Reshaping a minibinder against a phage head decoration protein

We start with a 93-residue helical minibinder, modelled lying across the strands and neighbouring loops of a head decoration protein from Caudoviricetes, the tailed phages. Structures and outcomes here reflect a computer model's reading of the interface, and none comes from an experiment.

The target sequence is MATSYRQPVVLNTLSAAMGGNMSYESVRVTVTATMQDGSMLLASGAEAAVADAANVTGIIDFPQFEVGDYAAGDIILVPVVRRDAVVNSGALHFSDAAYGTETLTALAAAGVRLQAVTTSFTRN

The starting binder is SSFPSRAEREALRVAREYFRRQGGLPSGISPDDADRVIVDFLRRARRAGVSTLREAMKFLLKSELPSNEALVLFFLLQELDRRTGGRYRFDQQ

Here is the predicted structure of the unmutated complex.
């Protein structure tokens, strides 16, 4: 049987003294055809397109959210990263493209940093 | 009748360990409130016929819980899944 691997969205939360949960809020979203784990959101809860990159204020961190599990138009409650975290750039999605090199101005101001997951070995 | 079941006691134990490692509960929720939220959720899920963690997660998504309560449950269900390989038993007495 094929094993399905998903890239983690959150690599670390920076508010460890208050618990990593200070980085999150639960948000009600209206499911779209493209919305999934790692989808980037505007303050309204709408999916961000590439053109919205500077105004992204949240990232869905919900590994159980696969495309097709919920009908477009459903309203569901999902965990969203808002602040003080390191997130995996390789796991992020706009509504119209995977994350590339866009500047996420509002997230950066909230203390969210991007990092690519790597598989390289540390060399001597 | 108000005694927690074996399933509920296991979930409470897992939650306490998990949130202790994370440095605390979500903002605005006390340990007693978190315990109540967990037990109430598991009981509602059982009455709704939920028998698997996947079903419990779907049940949670459509809840009307406050954000901090929903976060407790999201993280608990994920940790239960991790510890049991998806086989947590909702019906243990």
């Amino acid at each position: 049987m094929a094993t399905s691997y998903r890239q983690p969205v959150v690599l670390n939360t920076l508010s460890a003294a208050m618990g990593g949960n200070m980085s999150y809020e639960s948000v009600r979203v209206t499911v779209t055809a493209t919305m999934q784990d790692g989808s980037m959101l505007l303050a309204s809860g709408a999916e961000a397109a590439v053109a919205d990159a500077a105004n992204v204020t949240g990232i869905i961190d919900f590994p159980q959210f696969e495309v097709g599990d919920y009908a477009a138009g459903d309203i569901i409650l999902v965990p969203v990263v808002r602040r003080d975290a390191v997130v995996n750039s390789g796991a992020l999605h706009f509504s119209d493209a995977a994350y590339g090199t866009e500047t996420l101005t509002a997230l950066a101001a909230a203390g969210v940093r991007l990092q690519a997951v790597t598989t390289s070995f540390t060399r001597n | 009748s108000s005694f927690p079941s074996r399933a509920e006691r296991e979930a409470l134990r897992v939650a306490r360990e998990y949130f202790r490692r994370q440095g605390g509960l979500p903002s605005g929720i006390s340990p007693d409130d978190a315990d109540r939220v967990i037990v109430d959720f598991l009981r509602r899920a059982r009455r709704a016929g939920v028998s698997t963690l996947r079903e419990a997660m779907k049940f949670l998504l459509k809840s009307e819980l406050p954000s901090n309560e929903a976060l407790v449950l999201f993280f608990l269900l994920q940790e239960l899944d991790r510890r049991t390989g998806g086989r947590y038993r909702f019906d243990q007495q």

The binder's third and fourth helices make most of the contact. On the third, M57 and L61 lie against target F62, and L61 also meets target Y70 and I76 and forms a backbone hydrogen bond with target L77. On the fourth, L71 and F75 rest on target Y24, F74 covers target F62, L77, V78 and P79, and Q78 hydrogen-bonds to target Q64. Every edit is to the binder, and each variant is built on, and compared with, the best design so far.

Our first variant combines G24R and L61Y, and it is much less likely to bind, by the model. It has no reliable placement on the target. Tyrosine may be too bulky for the leucine's niche, or arginine may disturb the loop where glycine's backbone bonds to target N21.

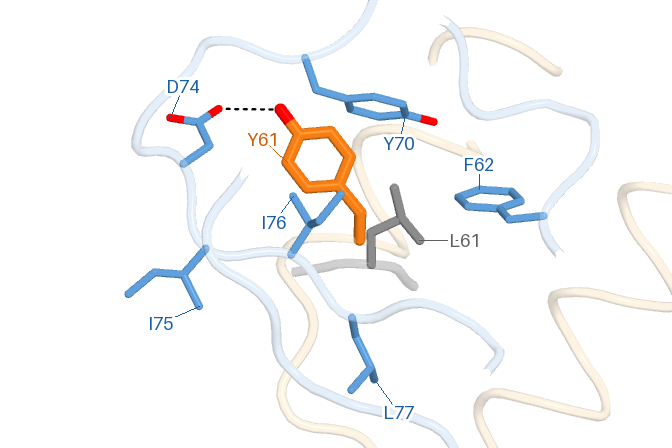
L61Y is shown near target F62, Y70, I76 and L77, with the old side chain gray, the new one orange and the target's residues blue. Dashes in these pictures mark polar contacts in a single prediction; the text goes by what most predictions agree on, which may be fewer bonds.

With L60A and L65E, predicted binding is reduced. Both leucines only graze the target. The glutamate, in the loop between the third and fourth helices, forms a salt bridge with target R28, but binder S63 loses its backbone bond to that arginine and binder S67 its bond to the backbone of target S26. The new charge pair may come at the cost of the loop's fit.

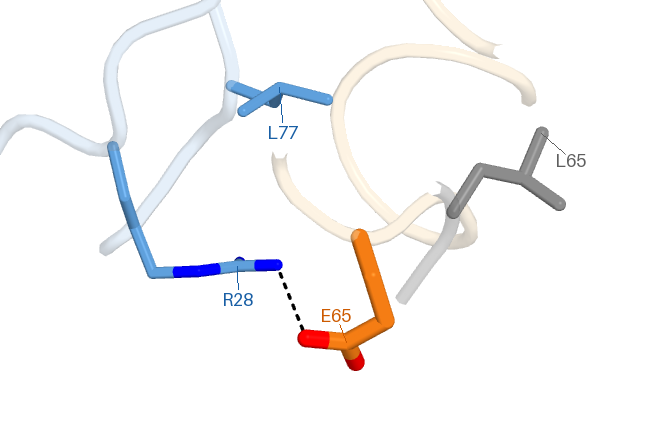
L65E is shown with target R28 and L77.

M57Y with S67P is predicted to be neutral. The tyrosine stays on target F62 and adds a hydrogen bond to target Q64, while binder Q78 loses its own. Proline keeps a backbone bond to target S26 but gives up serine's other contacts there. Gains and losses seem to cancel.

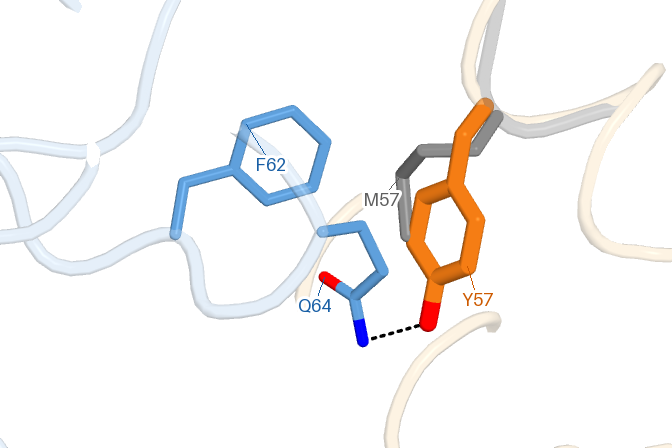
M57Y is shown with target F62 and Q64.

Next come S2P and L61Q, which come out far ahead in the prediction and are carried forward. Position 2 has no lasting target contact either way. Glutamine 61 preserves leucine's packing and backbone bond, and adds hydrogen bonds to target Y70 and the backbone of target L77. Binder K58 also gains a bond to the backbone of target D69. An amide that both fills the niche and satisfies its polar groups is the likeliest explanation, although the edits are not tested separately.

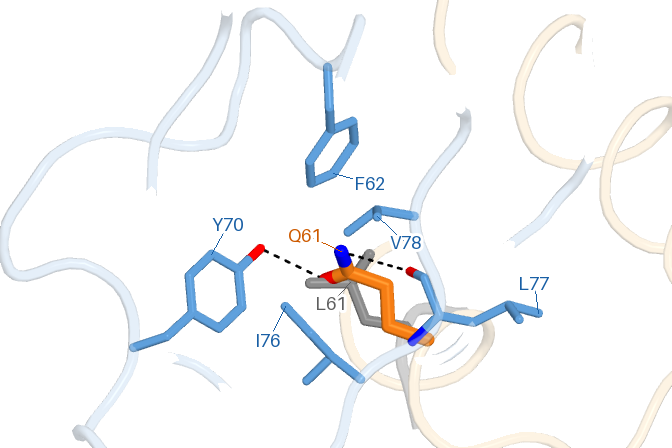
L61Q is shown among target F62, Y70, I76, L77 and V78.

Q22L and R47A leave predicted binding essentially unchanged. Position 22, on the first helix, only brushes the target before and after, and position 47 makes no regular contact, so there is probably little at stake.

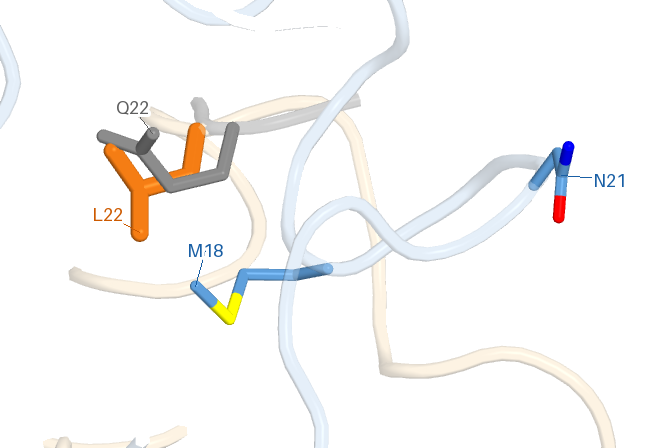
Q22L is shown near target M18 and N21.

The pair K58M and L71W is predicted to be strongly deleterious. The model cannot settle on a complex. Methionine lacks the amine with which lysine can bond to the backbone of target D69, and tryptophan may crowd leucine's place against target Y24 and E25. Either could be responsible.

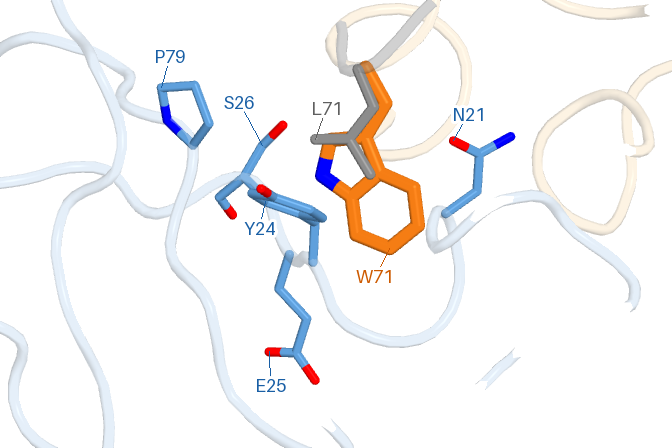
L71W is shown beside target Y24, E25, S26 and P79.

L25Q together with L71P falls far behind in the prediction. Again, no convincing arrangement emerges. Binder L25 only skims target M18, so suspicion falls on the proline, which removes leucine's packing side chain and may distort the fourth helix.

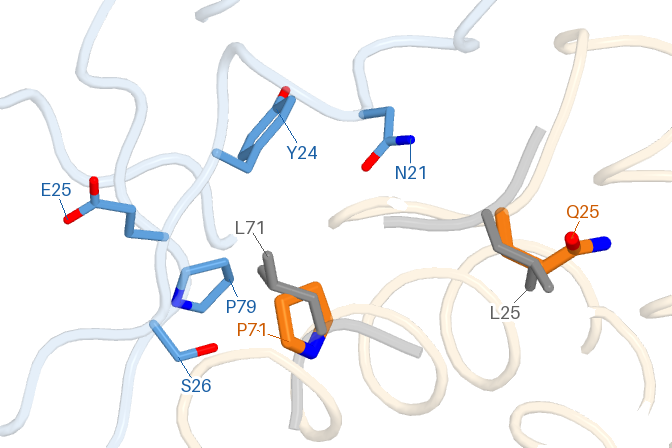
L71P, paired with L25Q, is shown with target Y24, E25, S26 and P79.

For R54K and F75L, the model finds binding about as likely as before. Lysine, on the third helix, keeps arginine's salt bridge to target D69. Leucine stays on target Y24 and exchanges target N21 for M22. The binder shifts, gaining contacts through its first helix while its Q61 loses bonds to target Y70 and L77, apparently an even trade.

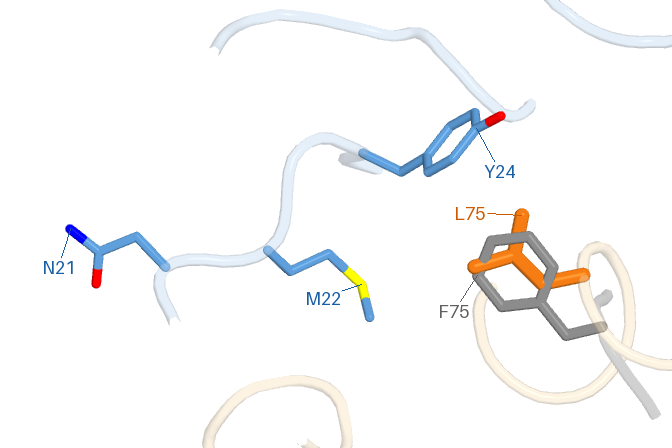
F75L is shown with target N21, M22 and Y24.

When E64S accompanies F75M, predicted binding is sharply reduced. Position 64 loses a glancing contact with target R28, and methionine lies on target Y24 and P79. The binder shifts here too, but now loses hydrogen bonds to target D69, R28 and S26, which may explain the decline.

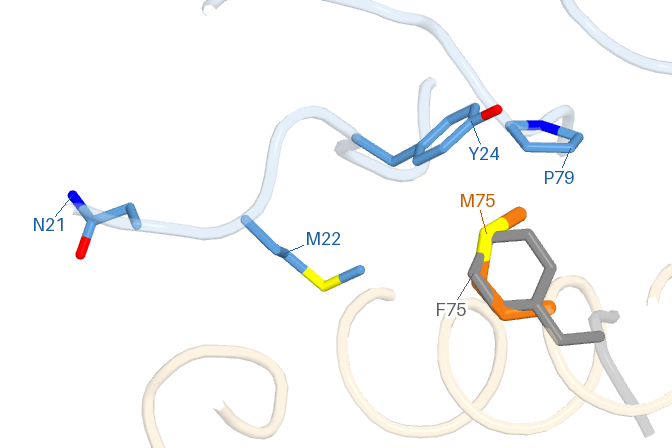
F75M is shown with target N21, M22, Y24 and P79.

S63I and F74W make the design far less likely to bind, by the model. Isoleucine loses the backbone bond that serine makes to target R28. Tryptophan keeps target F62 and P79 but loses target L77 and V78, suggesting that the larger ring sits less snugly on this hydrophobic patch.

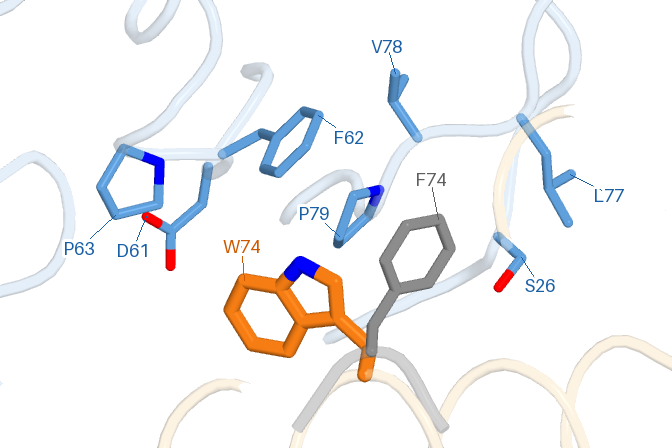
F74W is shown with target F62, L77, V78 and P79.

Now R6A is paired with R54K, and predicted binding is improved, so both join the best design so far. Position 6 makes no stable target contact. Lysine 54 keeps the salt bridge and also packs against target D69, as binder K58 now does, while binder M57 and Q78 pack against target Q64. This closer fit may help, but the latter three residues gained the same contacts in the neutral Q22L and R47A variant, so the cause is uncertain.

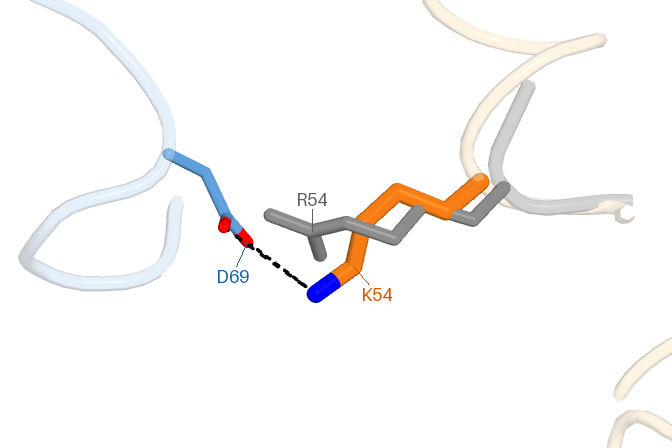
R54K is shown with target D69.

P26L with K58N comes out behind in the prediction. Position 26 remains at the fringe, near target N21. Asparagine, shorter than lysine and uncharged, loses target D69 and only grazes target Y70, suggesting that reach matters here.

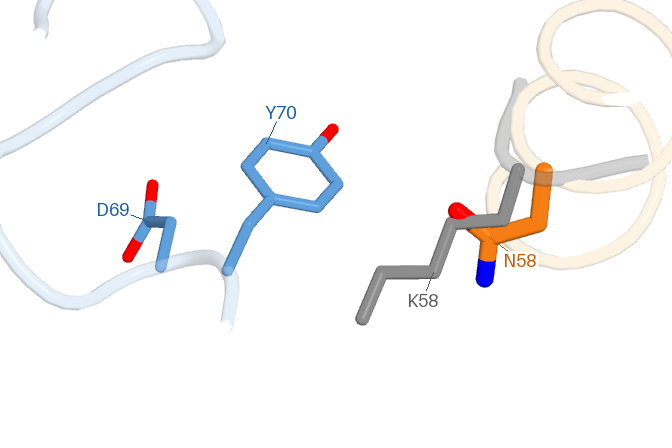
K58N is shown with target D69 and Y70.

Combining L71F and Q78H greatly reduces predicted binding. The model offers no dependable complex. Phenylalanine may not fit where leucine meets target Y24, E25 and P79, and histidine may not reproduce glutamine's bond to target Q64. Every replacement of binder L71 so far has ended this way, though always alongside another edit.

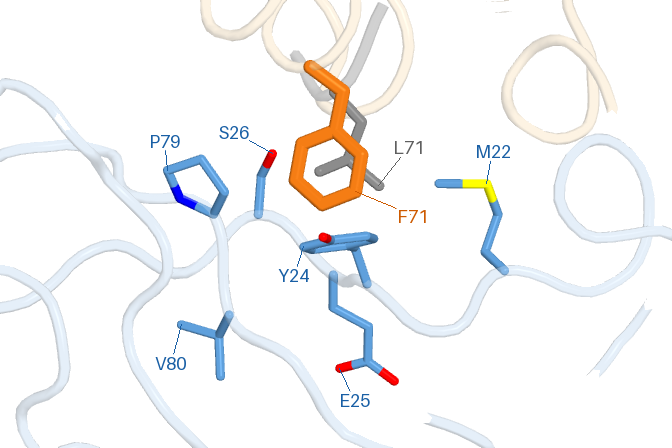
L71F is shown among target Y24, E25, S26 and P79.

L25I and S67D are predicted to be highly deleterious. In the best design so far, position 25 makes a backbone bond with target G19, and the serine bonds to the backbone of target S26. Both bonds disappear. Aspartate still touches target S26, but lacks serine's donor group and brings negative charge near target E25, a plausible further cost.

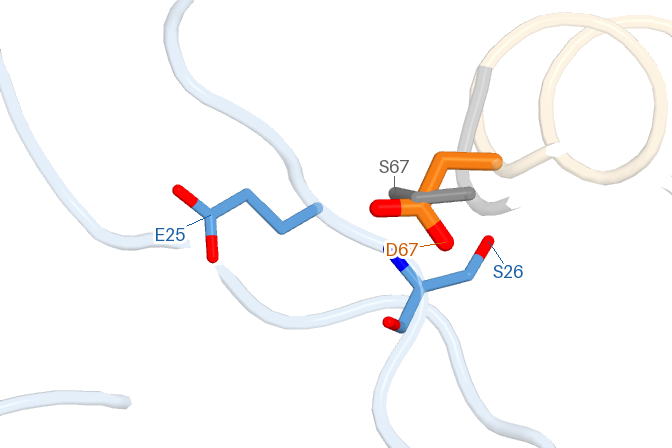
S67D is shown with target E25 and S26.

With L42Q and K54R, predicted binding stays about level. Position 42 makes no persistent contact, and arginine retains the salt bridge to target D69 without lysine's packing. Either positive side chain seems to serve, which cautions against crediting lysine alone for the earlier gain.

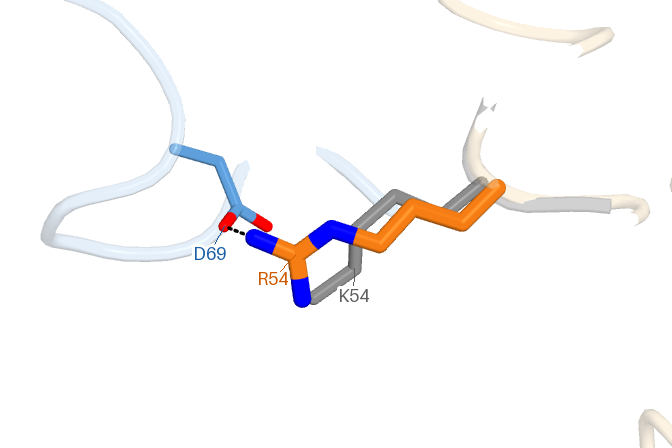
K54R is shown with target D69.

G24N plus F75I lands well behind in the prediction, a large drop. Position 24 stays peripheral, but isoleucine loses the contact with target Y24, perhaps because its branched side chain reaches poorly from the helix. Binder K54 also loses its salt bridge to target D69, so the disturbance extends across the interface.

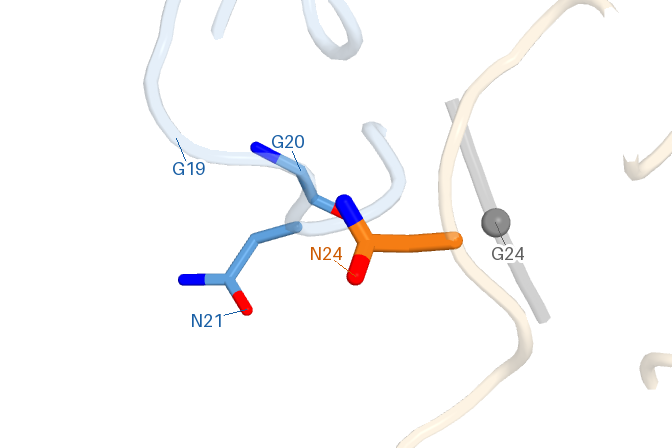
G24N is shown near target G19, G20 and N21, with the old binder laid onto the new pose.

K58Y and F74H give a design much less likely to bind, by the model. Tyrosine keeps target Y70 but loses target D69. Histidine bonds to the backbone of target L77 yet no longer packs on target F62 or V78, and binder Q61 loses its backbone-to-backbone bond with target L77. The new polar contacts apparently cannot repay these losses.

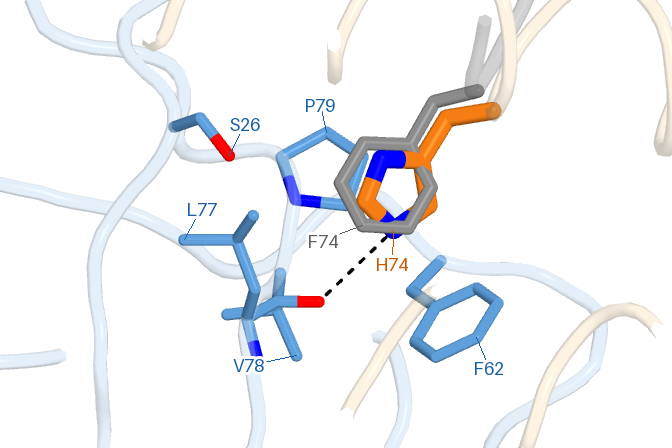
F74H is shown with target S26, F62, L77, V78 and P79.

The best design overall carries S2P, R6A, R54K and L61Q. It comes out far ahead of the start in the prediction, and its interface is modelled with confidence.

Its sequence is SPFPSAAEREALRVAREYFRRQGGLPSGISPDDADRVIVDFLRRARRAGVSTLKEAMKFLQKSELPSNEALVLFFLLQELDRRTGGRYRFDQQ

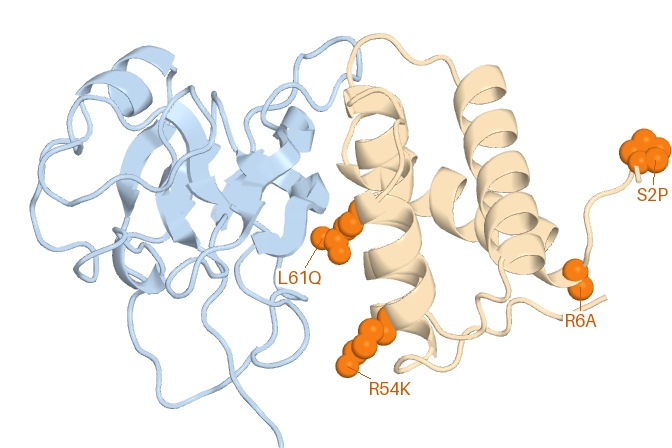
The final complex is shown with the target pale blue, the binder pale orange and the side chains that differ from the start as orange spheres.

So what does this target want? Bearing in mind that the edits come in pairs, the predictions favor a hydrophobic centre with well-placed polar groups around it. On the binder's fourth helix, that means phenylalanine at 74 over target F62, L77, V78 and P79, leucine at 71 and phenylalanine or possibly leucine at 75 against target Y24, and glutamine at 78 toward target Q64. On the third, it means glutamine at 61, bonding to target Y70 and L77, methionine or possibly tyrosine at 57 on target F62, and a positive residue at 54 with lysine at 58 facing target D69. Serines at binder positions 63 and 67 maintain the bonds to target R28 and S26, although proline at 67 appears tolerated.

The predictions argue against aromatic rings at binder positions 61 and 71, proline at 71, tryptophan or histidine at 74, methionine or isoleucine at 75, aspartate at 67 and uncharged replacements at 58. They also caution against adding a hydrogen bond or salt bridge at the expense of the fit around it.